An arginine marks this site on thymidylate kinase, reaching out to both the backbone and an acidic side chain of a 63-residue helical minibinder. All structures and binding outcomes here are computed rather than measured, so experiments could tell a different story.

Target sequence: MYVVFEGIDCVGKSTQISLLKEIYKDAIFTLEPGGTELGKHLREILLNKTHPINKRAELLLFLADRAQHFEEILKTNQNKLIISDRSFISGMAYAKDFENDLLFALNSFALENFFPQKIIFLKGDANLIQERLSQKELDSIEKRGIEYFLSVQDKLEKVLHFLKEKISVEILTLDAKESKEKLHQQIKEFLQ

Starting binder: QKKKKKYSDSDLKFAKEYLKEVRKLLEEGADTEDYSKFFSEQAKDMSDDQLDIAHLILYLEFN

A model of the two together, with the target as the first chain:
């Protein structure tokens, strides 16, 4: 069963995945992007700003990473529980210069149509993000940074709505303000 | 005929300097929360293109 966690940084994805590692000892835990040796090299190319990379080339490099990760991790473990920290969904949300129909077709190719059966989406609000990003006082906090994280979350939600029409998938949307223990229990019930 | 926009010299300089700071934080043991706080603190001074560059660095370095 291929399961993915989605959500912006600071909503507690890593905490919830760590709790599952204590229970599902035989599950495959992976991440995207950069989950393979090839992916590590692709990361360096993408981050090397000595020579700017065209947006189409950038997308194709991300898709190369995804195709390699599918071949090495997803394809070989299809008969197991796979829990991924991010997926092609994060990739589609990141690639905001391109239409979802094109991105879906390209990711369908890269994944050989192997899509998640279950998505766990942790959703925050402005107050939660502000609290988790503040080290000291809120008077110096950059509203622009909070607004940027919220815009990324909106893109993730739009991709999820698009995917409901394209693939057979179960989506659990969780309020990241709930306690660690309550979120963990809901996730366990969803995975059953 | 439309000209293709390239990153400005200031955007390329920002990208190089920002990546250096991020990797320094990683060497010091920063986690994704620490990095997200660093991103949020710097965001007030960033252009829209610089925000996208910083988000790319966050997406690649801490995932």
């Amino acid at each position: 069963m291929y399961v993915v966690f989605e959500g912006i940084d600071c909503v507690g994805k890593s905490t919830q995945i760590s709790l599952l590692k204590e229970i599902y000892k035989d599950a495959i835990f992976t991440l995207e992007p950069g989950g393979t040796e090839l992916g590590k090299h692709l990361r360096e190319i993408l981050l090397n700003k000595t020579h700017p990379i065209n947006k189409r080339a950038e997308l194709l490099l991300f898709l190369a990473d995804r195709a390699q990760h599918f071949e090495e991790i997803l394809k070989t473990n299809q008969n197991k529980l796979i829990i991924s920290d991010r997926s092609f969904i994060s990739g589609m949300a990141y690639a905001k210069d391109f239409e979802n129909d094109l991105l879906f077709a390209l990711n369908s190719f890269a994944l050989e149509n192997f899509f998640p059966q279950k998505i766990i989406f942790l959703k925050g609000d402005a107050n939660l993000i502000q609290e988790r990003l503040s080290q000291k006082e809120l008077d110096s906090i950059e509203k622009r940074g909070i607004e940027y994280f919220l815009s990324v979350q909106d893109k993730l939600e739009k991709v999820l709505h698009f995917l409901k029409e394209k693939i057979s998938v179960e989506i659990l949307t969780l309020d990241a303000k709930e306690s660690k223990e309550k979120l963990h229990q809901q996730i366990k019930e969803f995975l059953q | 005929q439309k000209k293709k926009k390239k990153y400005s010299d200031s955007d390329l300089k920002f990208a190089k300097e920002y990546l250096k700071e991020v990797r320094k934080l990683l060497e010091e043991g920063a986690d994704t929360e620490d990095y997200s706080k660093f991103f949020s603190e710097q965001a007030k001074d960033m252009s829209d293109d610089q925000l996208d560059i910083a988000h790319l660095i966050l997406y690649l370095e801490f995932n």

That arginine is the target's Arg144, which meets the binder where helix 2 turns into helix 3. Mutations always refer to the binder, and each mutant is built on and compared with the running best, initially the starting design.

## Y59E

The binder's Tyr59, in helix 3, nestles among the target's Pro33, Phe62, Arg86 and Tyr94. What happens to binding if we go with Y59E?

Prediction: Binding gets much weaker. No reliable bound arrangement emerges. Glutamate probably cannot replace an aromatic ring in this largely nonpolar pocket, even with an arginine nearby.

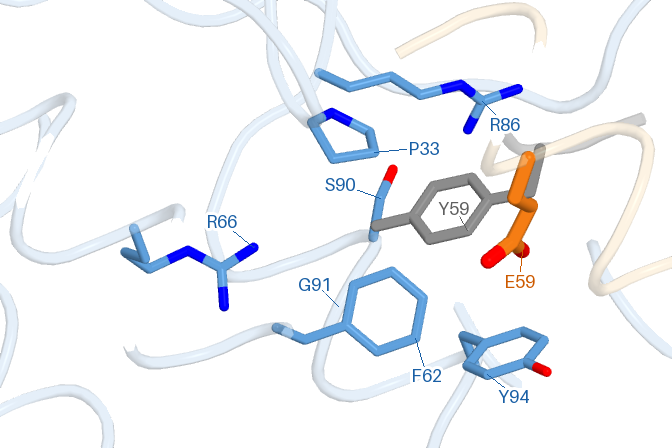
Y59E overlaid on the earlier pose, with the old side chain gray, the new one orange, and target residues including Pro33, Phe62, Arg86 and Tyr94 blue. Each close-up shows one of several predicted models, with close polar atoms joined by dashes; the text follows the consensus of the predictions, so the two can differ.

## R23P/D52L

The binder's Arg23, in helix 1, forms a salt bridge with target Glu44, while Asp52, in helix 3, pairs with target Lys96 and hydrogen-bonds to Tyr148. Should R23P/D52L be considered a downgrade?

Prediction: Yes, a large downgrade. The binder cannot be placed with confidence. Both mutations remove charge partners, and proline may also disrupt helix 1, but their effects cannot be separated.

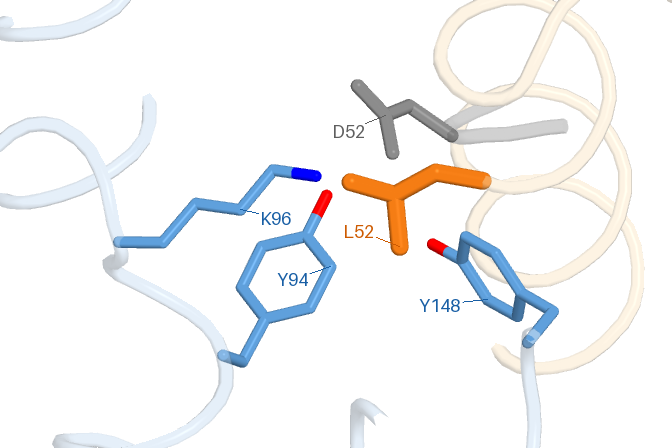
D52L overlaid on the earlier pose, beside target Tyr94, Lys96 and Tyr148.

## S40D

Ser40, in the binder's helix 2, rests against target Leu133. Does S40D leave binding intact?

Prediction: No, it severely impairs binding. The mutant's position on the target is uncertain. A carboxylate plausibly sits poorly between the target's greasy Leu133 and negatively charged Glu142.

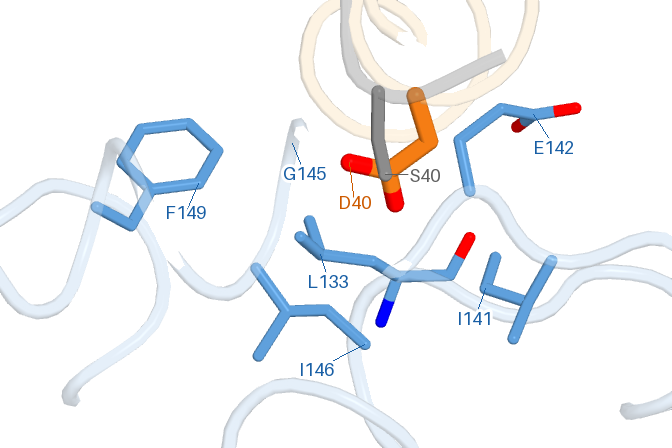
S40D overlaid on the earlier pose, near target Leu133, Glu142 and Phe149.

## L51F

Leu51, in the binder's helix 3, lies against target Arg144 and Tyr148. What's the likely effect of L51F?

Prediction: Likely a large loss in binding. There is no trustworthy pose to inspect. Since both side chains are hydrophobic, the trouble may be the size and rigidity of the ring.

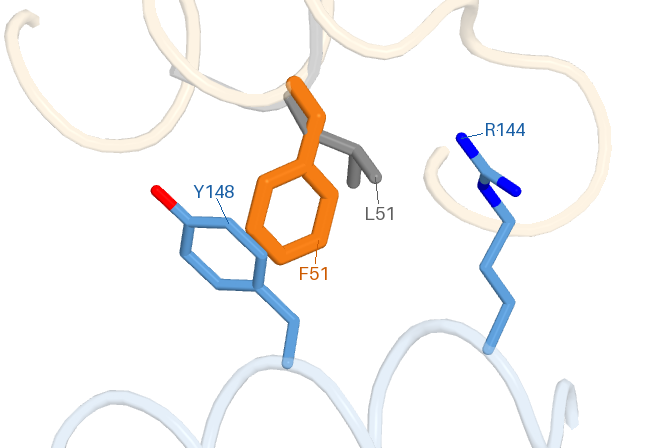
L51F overlaid on the earlier pose, beside target Arg144 and Tyr148.

## L56M

The binder's Leu56, in helix 3, touches target Phe62 and Tyr94. Is L56M a gain or a loss for binding?

Prediction: Seemingly a gain, and this mutant becomes the running best. Met56 keeps target Phe62 but lets go of Tyr94. The binder's His55 now leans on that tyrosine and loses its hydrogen bond to target Tyr148. Flexible, unbranched methionine may let the helix settle more comfortably against these rings.

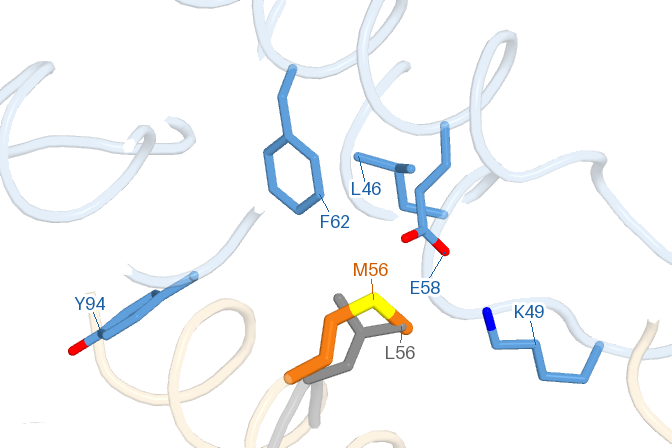
L56M among target Leu46, Glu58, Phe62 and Tyr94.

## Y59D

Y59D puts a short acid in place of the binder's tyrosine ring among target Pro33, Phe62, Arg86 and Tyr94. What is the consequence for binding?

Prediction: Greatly reduced binding. As with glutamate, no dependable pose is found, again suggesting that this pocket suits a broad ring better than a negative charge.

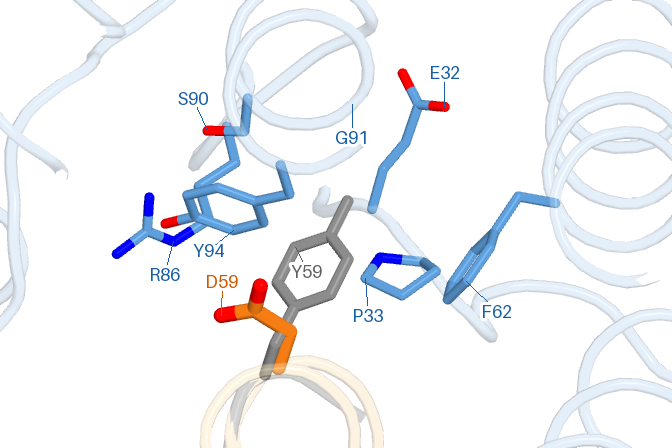
Y59D overlaid on the earlier pose, among target Pro33, Phe62, Arg86 and Tyr94.

## L60I

Near the end of helix 3, the binder's Leu60 contacts target Arg43, Leu46, Leu47 and Phe62, and its backbone hydrogen-bonds to Arg43. What happens to binding with L60I?

Prediction: Binding gets weaker. Isoleucine keeps all those interactions, so the contacts do not explain the loss. Branching next to the backbone may suit the helix or the pocket less well.

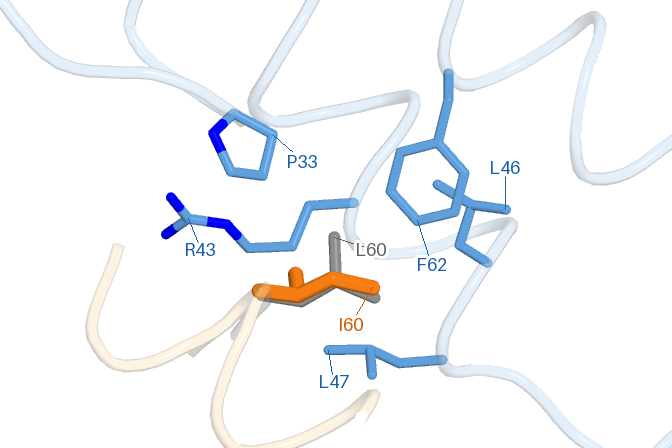
L60I beside target Arg43, Leu46, Leu47 and Phe62.

## L60V

L60V shortens the same binder leucine in its patch of target Arg43, Leu46, Leu47 and Phe62. Is this a downgrade from the running best?

Prediction: Yes, a downgrade. Val60 keeps the backbone hydrogen bond but no longer reaches target Leu46. Elsewhere, binder Met56 replaces His55 against target Tyr94, and binder Tyr59 gains a hydrogen bond to the backbone of target Gly91. Valine and isoleucine both branch at the beta carbon, which points to shape as a shared problem.

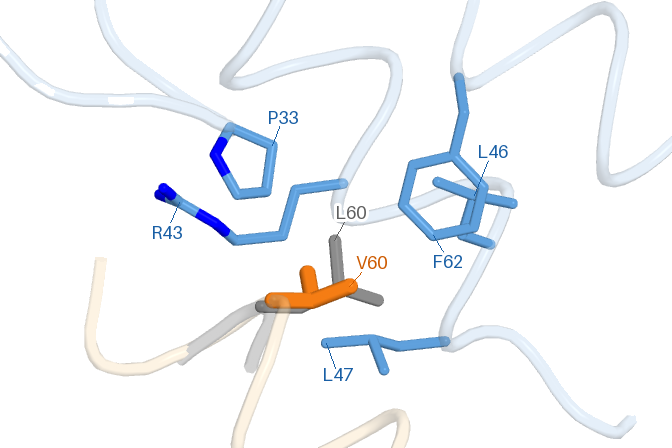
L60V with target Arg43, Leu46, Leu47 and Phe62.

## S47T

Ser47, in the binder's loop before helix 3, only grazes target Arg144. Does S47T leave binding intact?

Prediction: Yes, essentially untouched, and the mutation is not kept. Threonine makes the same glancing contact, so its extra methyl group probably has little to engage.

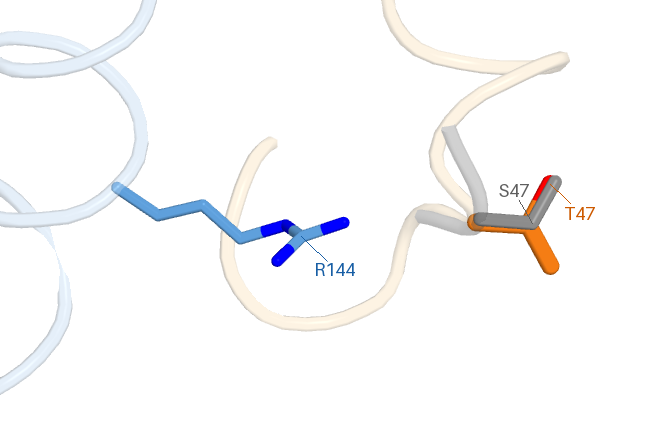
S47T next to target Arg144.

## K5L

Lys5, in the binder's N-terminal loop, makes only faint contact with target Lys55. What's the likely effect of K5L?

Prediction: Likely a gain in binding, and K5L joins L56M in the running best. Leu5 tucks against target Lys55, Arg56, Asp97 and Phe98, while its backbone hydrogen-bonds to Asn54 and to the backbone of Lys55. Binder Tyr7 trades its hydrogen bond with target Lys55 for packing and a hydrogen bond with Glu58, and binder Asp52 settles against target Lys96. Replacing a positive charge near basic residues with a nonpolar group may allow the loop to lie down on the target.

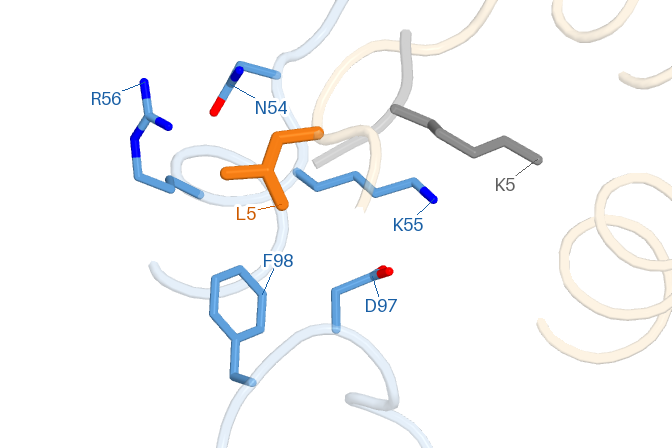
K5L among target Asn54, Lys55, Arg56, Asp97 and Phe98.

## E33D

The binder's Glu33, in helix 2, just brushes target Arg132. Is E33D a gain or a loss?

Prediction: Seemingly neither; a wash, so Glu33 stays. The shorter aspartate has no lasting contact with the target, suggesting that the original one contributes little.

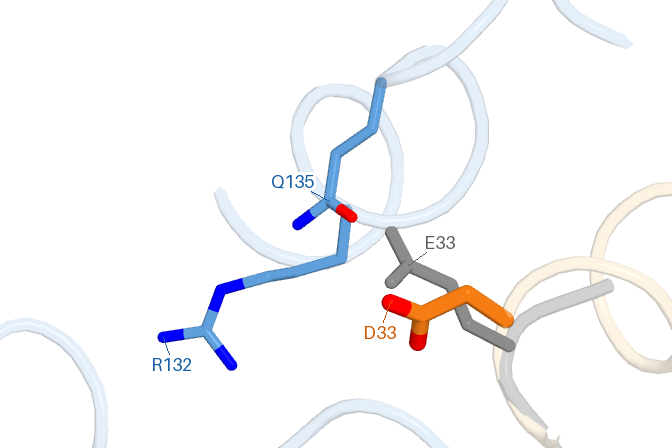
E33D near target Arg132 and Gln135.

## S40V/F62R

In the running best, Ser40 of helix 2 only skims target Leu133, Ile141, Glu142, Gly145 and Phe149. The binder's own Phe62, in its C-terminal tail, has no consistent target partner. What does S40V/F62R mean for binding?

Prediction: Enhanced binding, and both mutations are carried forward. Val40 presses against target Leu133, Glu142 and Phe149. Arg62 forms a salt bridge with target Asp85 and lies against Arg86 despite their like charges. Better nonpolar packing, the new charge pair or both could be responsible, since neither mutation is tried alone.

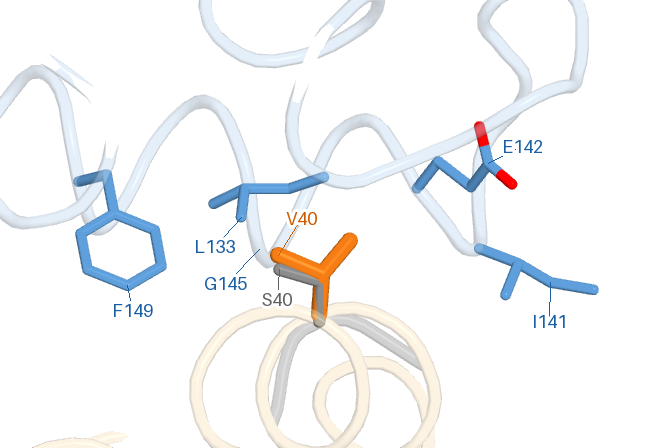
S40V among target Leu133, Ile141, Glu142 and Phe149.

## K6N

Lys6, in the binder's N-terminal loop, lightly touches target Asn54. What happens if we go with K6N?

Prediction: Nothing really; binding is roughly unchanged, and Lys6 stays. Asn6 hydrogen-bonds to target Asn54, binder Tyr7 picks up target Ile53, and binder Glu61 leaves target Leu47. The new hydrogen bond may do little more than replace one with water.

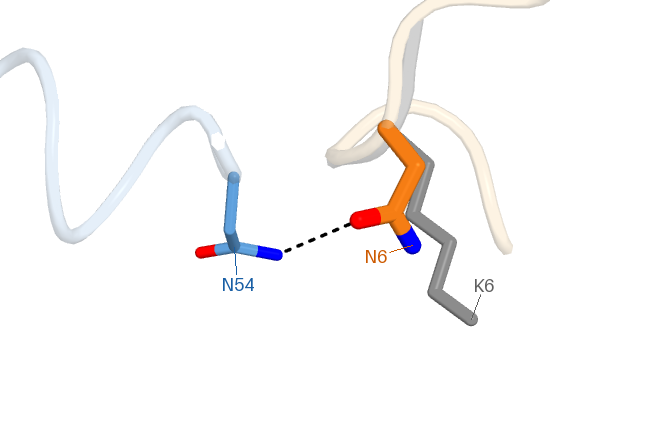
K6N beside target Asn54.

## D52A

The binder's Asp52, in helix 3, sits against target Lys96 in a salt bridge and hydrogen-bonds to Tyr148. Should D52A count as a downgrade?

Prediction: Yes, a large one. Alanine scarcely reaches either partner, and the binder shifts. Its His55 gains contact with target Phe149, but Leu5 loses its packing against target Lys55 and Phe98 and its backbone hydrogen bond to Lys55. The aspartate's polar interactions appear to hold the wider interface in register.

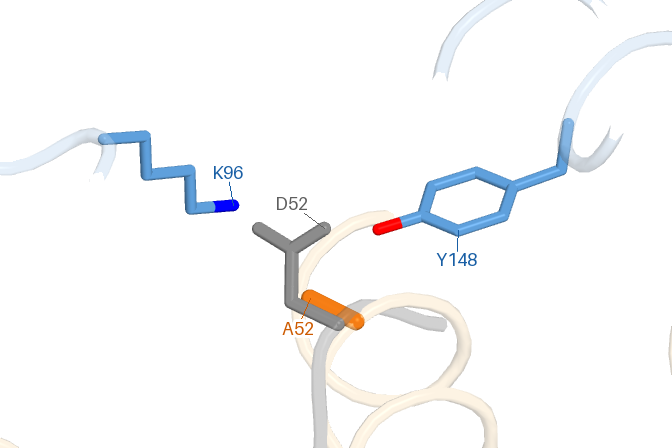
D52A beside target Lys96 and Tyr148.

## K3Q/K37R

Lys3, in the binder's N-terminal loop, touches target Asp97 and hydrogen-bonds to its backbone. Binder Lys37, in helix 2, rests on target Leu133. Does K3Q/K37R leave binding intact?

Prediction: Yes, essentially untouched, and neither mutation is kept. Gln3 has no steady hold on the target, while Arg37 retains target Leu133 and adds a hydrogen bond to the backbone of Arg132. The changes may cancel, or each may matter little.

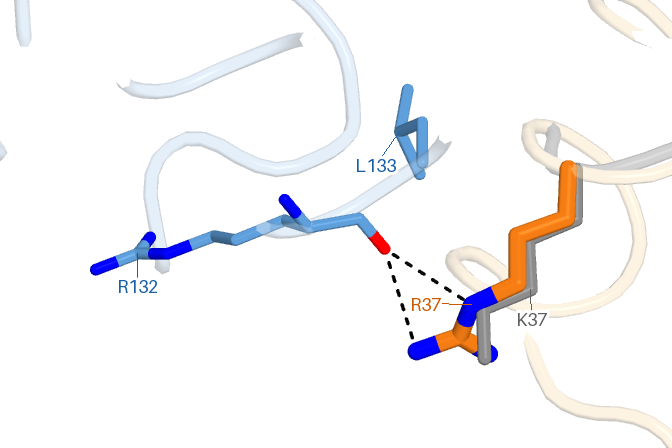
K37R near target Arg132 and Leu133.

## What this target wants

The overall best design carries K5L/S40V/L56M/F62R. It has a confidently modelled interface and is predicted to bind far better than the starting design.

Final binder: QKKKLKYSDSDLKFAKEYLKEVRKLLEEGADTEDYSKFFVEQAKDMSDDQLDIAHMILYLERN

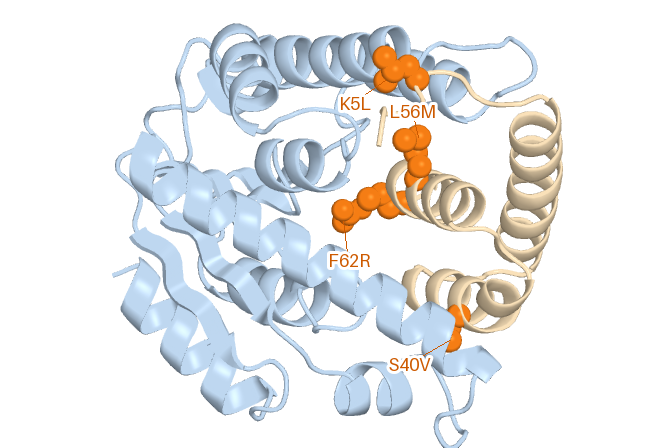
The final complex, with the target pale blue, the binder pale orange and side chains that differ from the start as orange spheres.

The predictions favor an interface carried by the binder's helix 3. They prefer leucine at 51 against target Arg144 and Tyr148, aspartate at 52 for target Lys96 and Tyr148, flexible methionine at 56 and a tyrosine ring at 59 beside target Phe62, and leucine at 60 against target Leu46 and Leu47.

Around this core, they favor a nonpolar leucine at binder position 5, where the loop meets target Lys55 and Phe98. They also favor, as a pair, a small hydrophobic valine at 40 and an arginine at 62 that reaches target Asp85.

They argue against acids at binder positions 40 and 59, a bulky ring at 51, beta-branched residues at 60, and removal of the carboxylate at 52. Polar swaps at the lightly engaged positions 6, 33 and 47 bring little predicted change, even when one adds a hydrogen bond.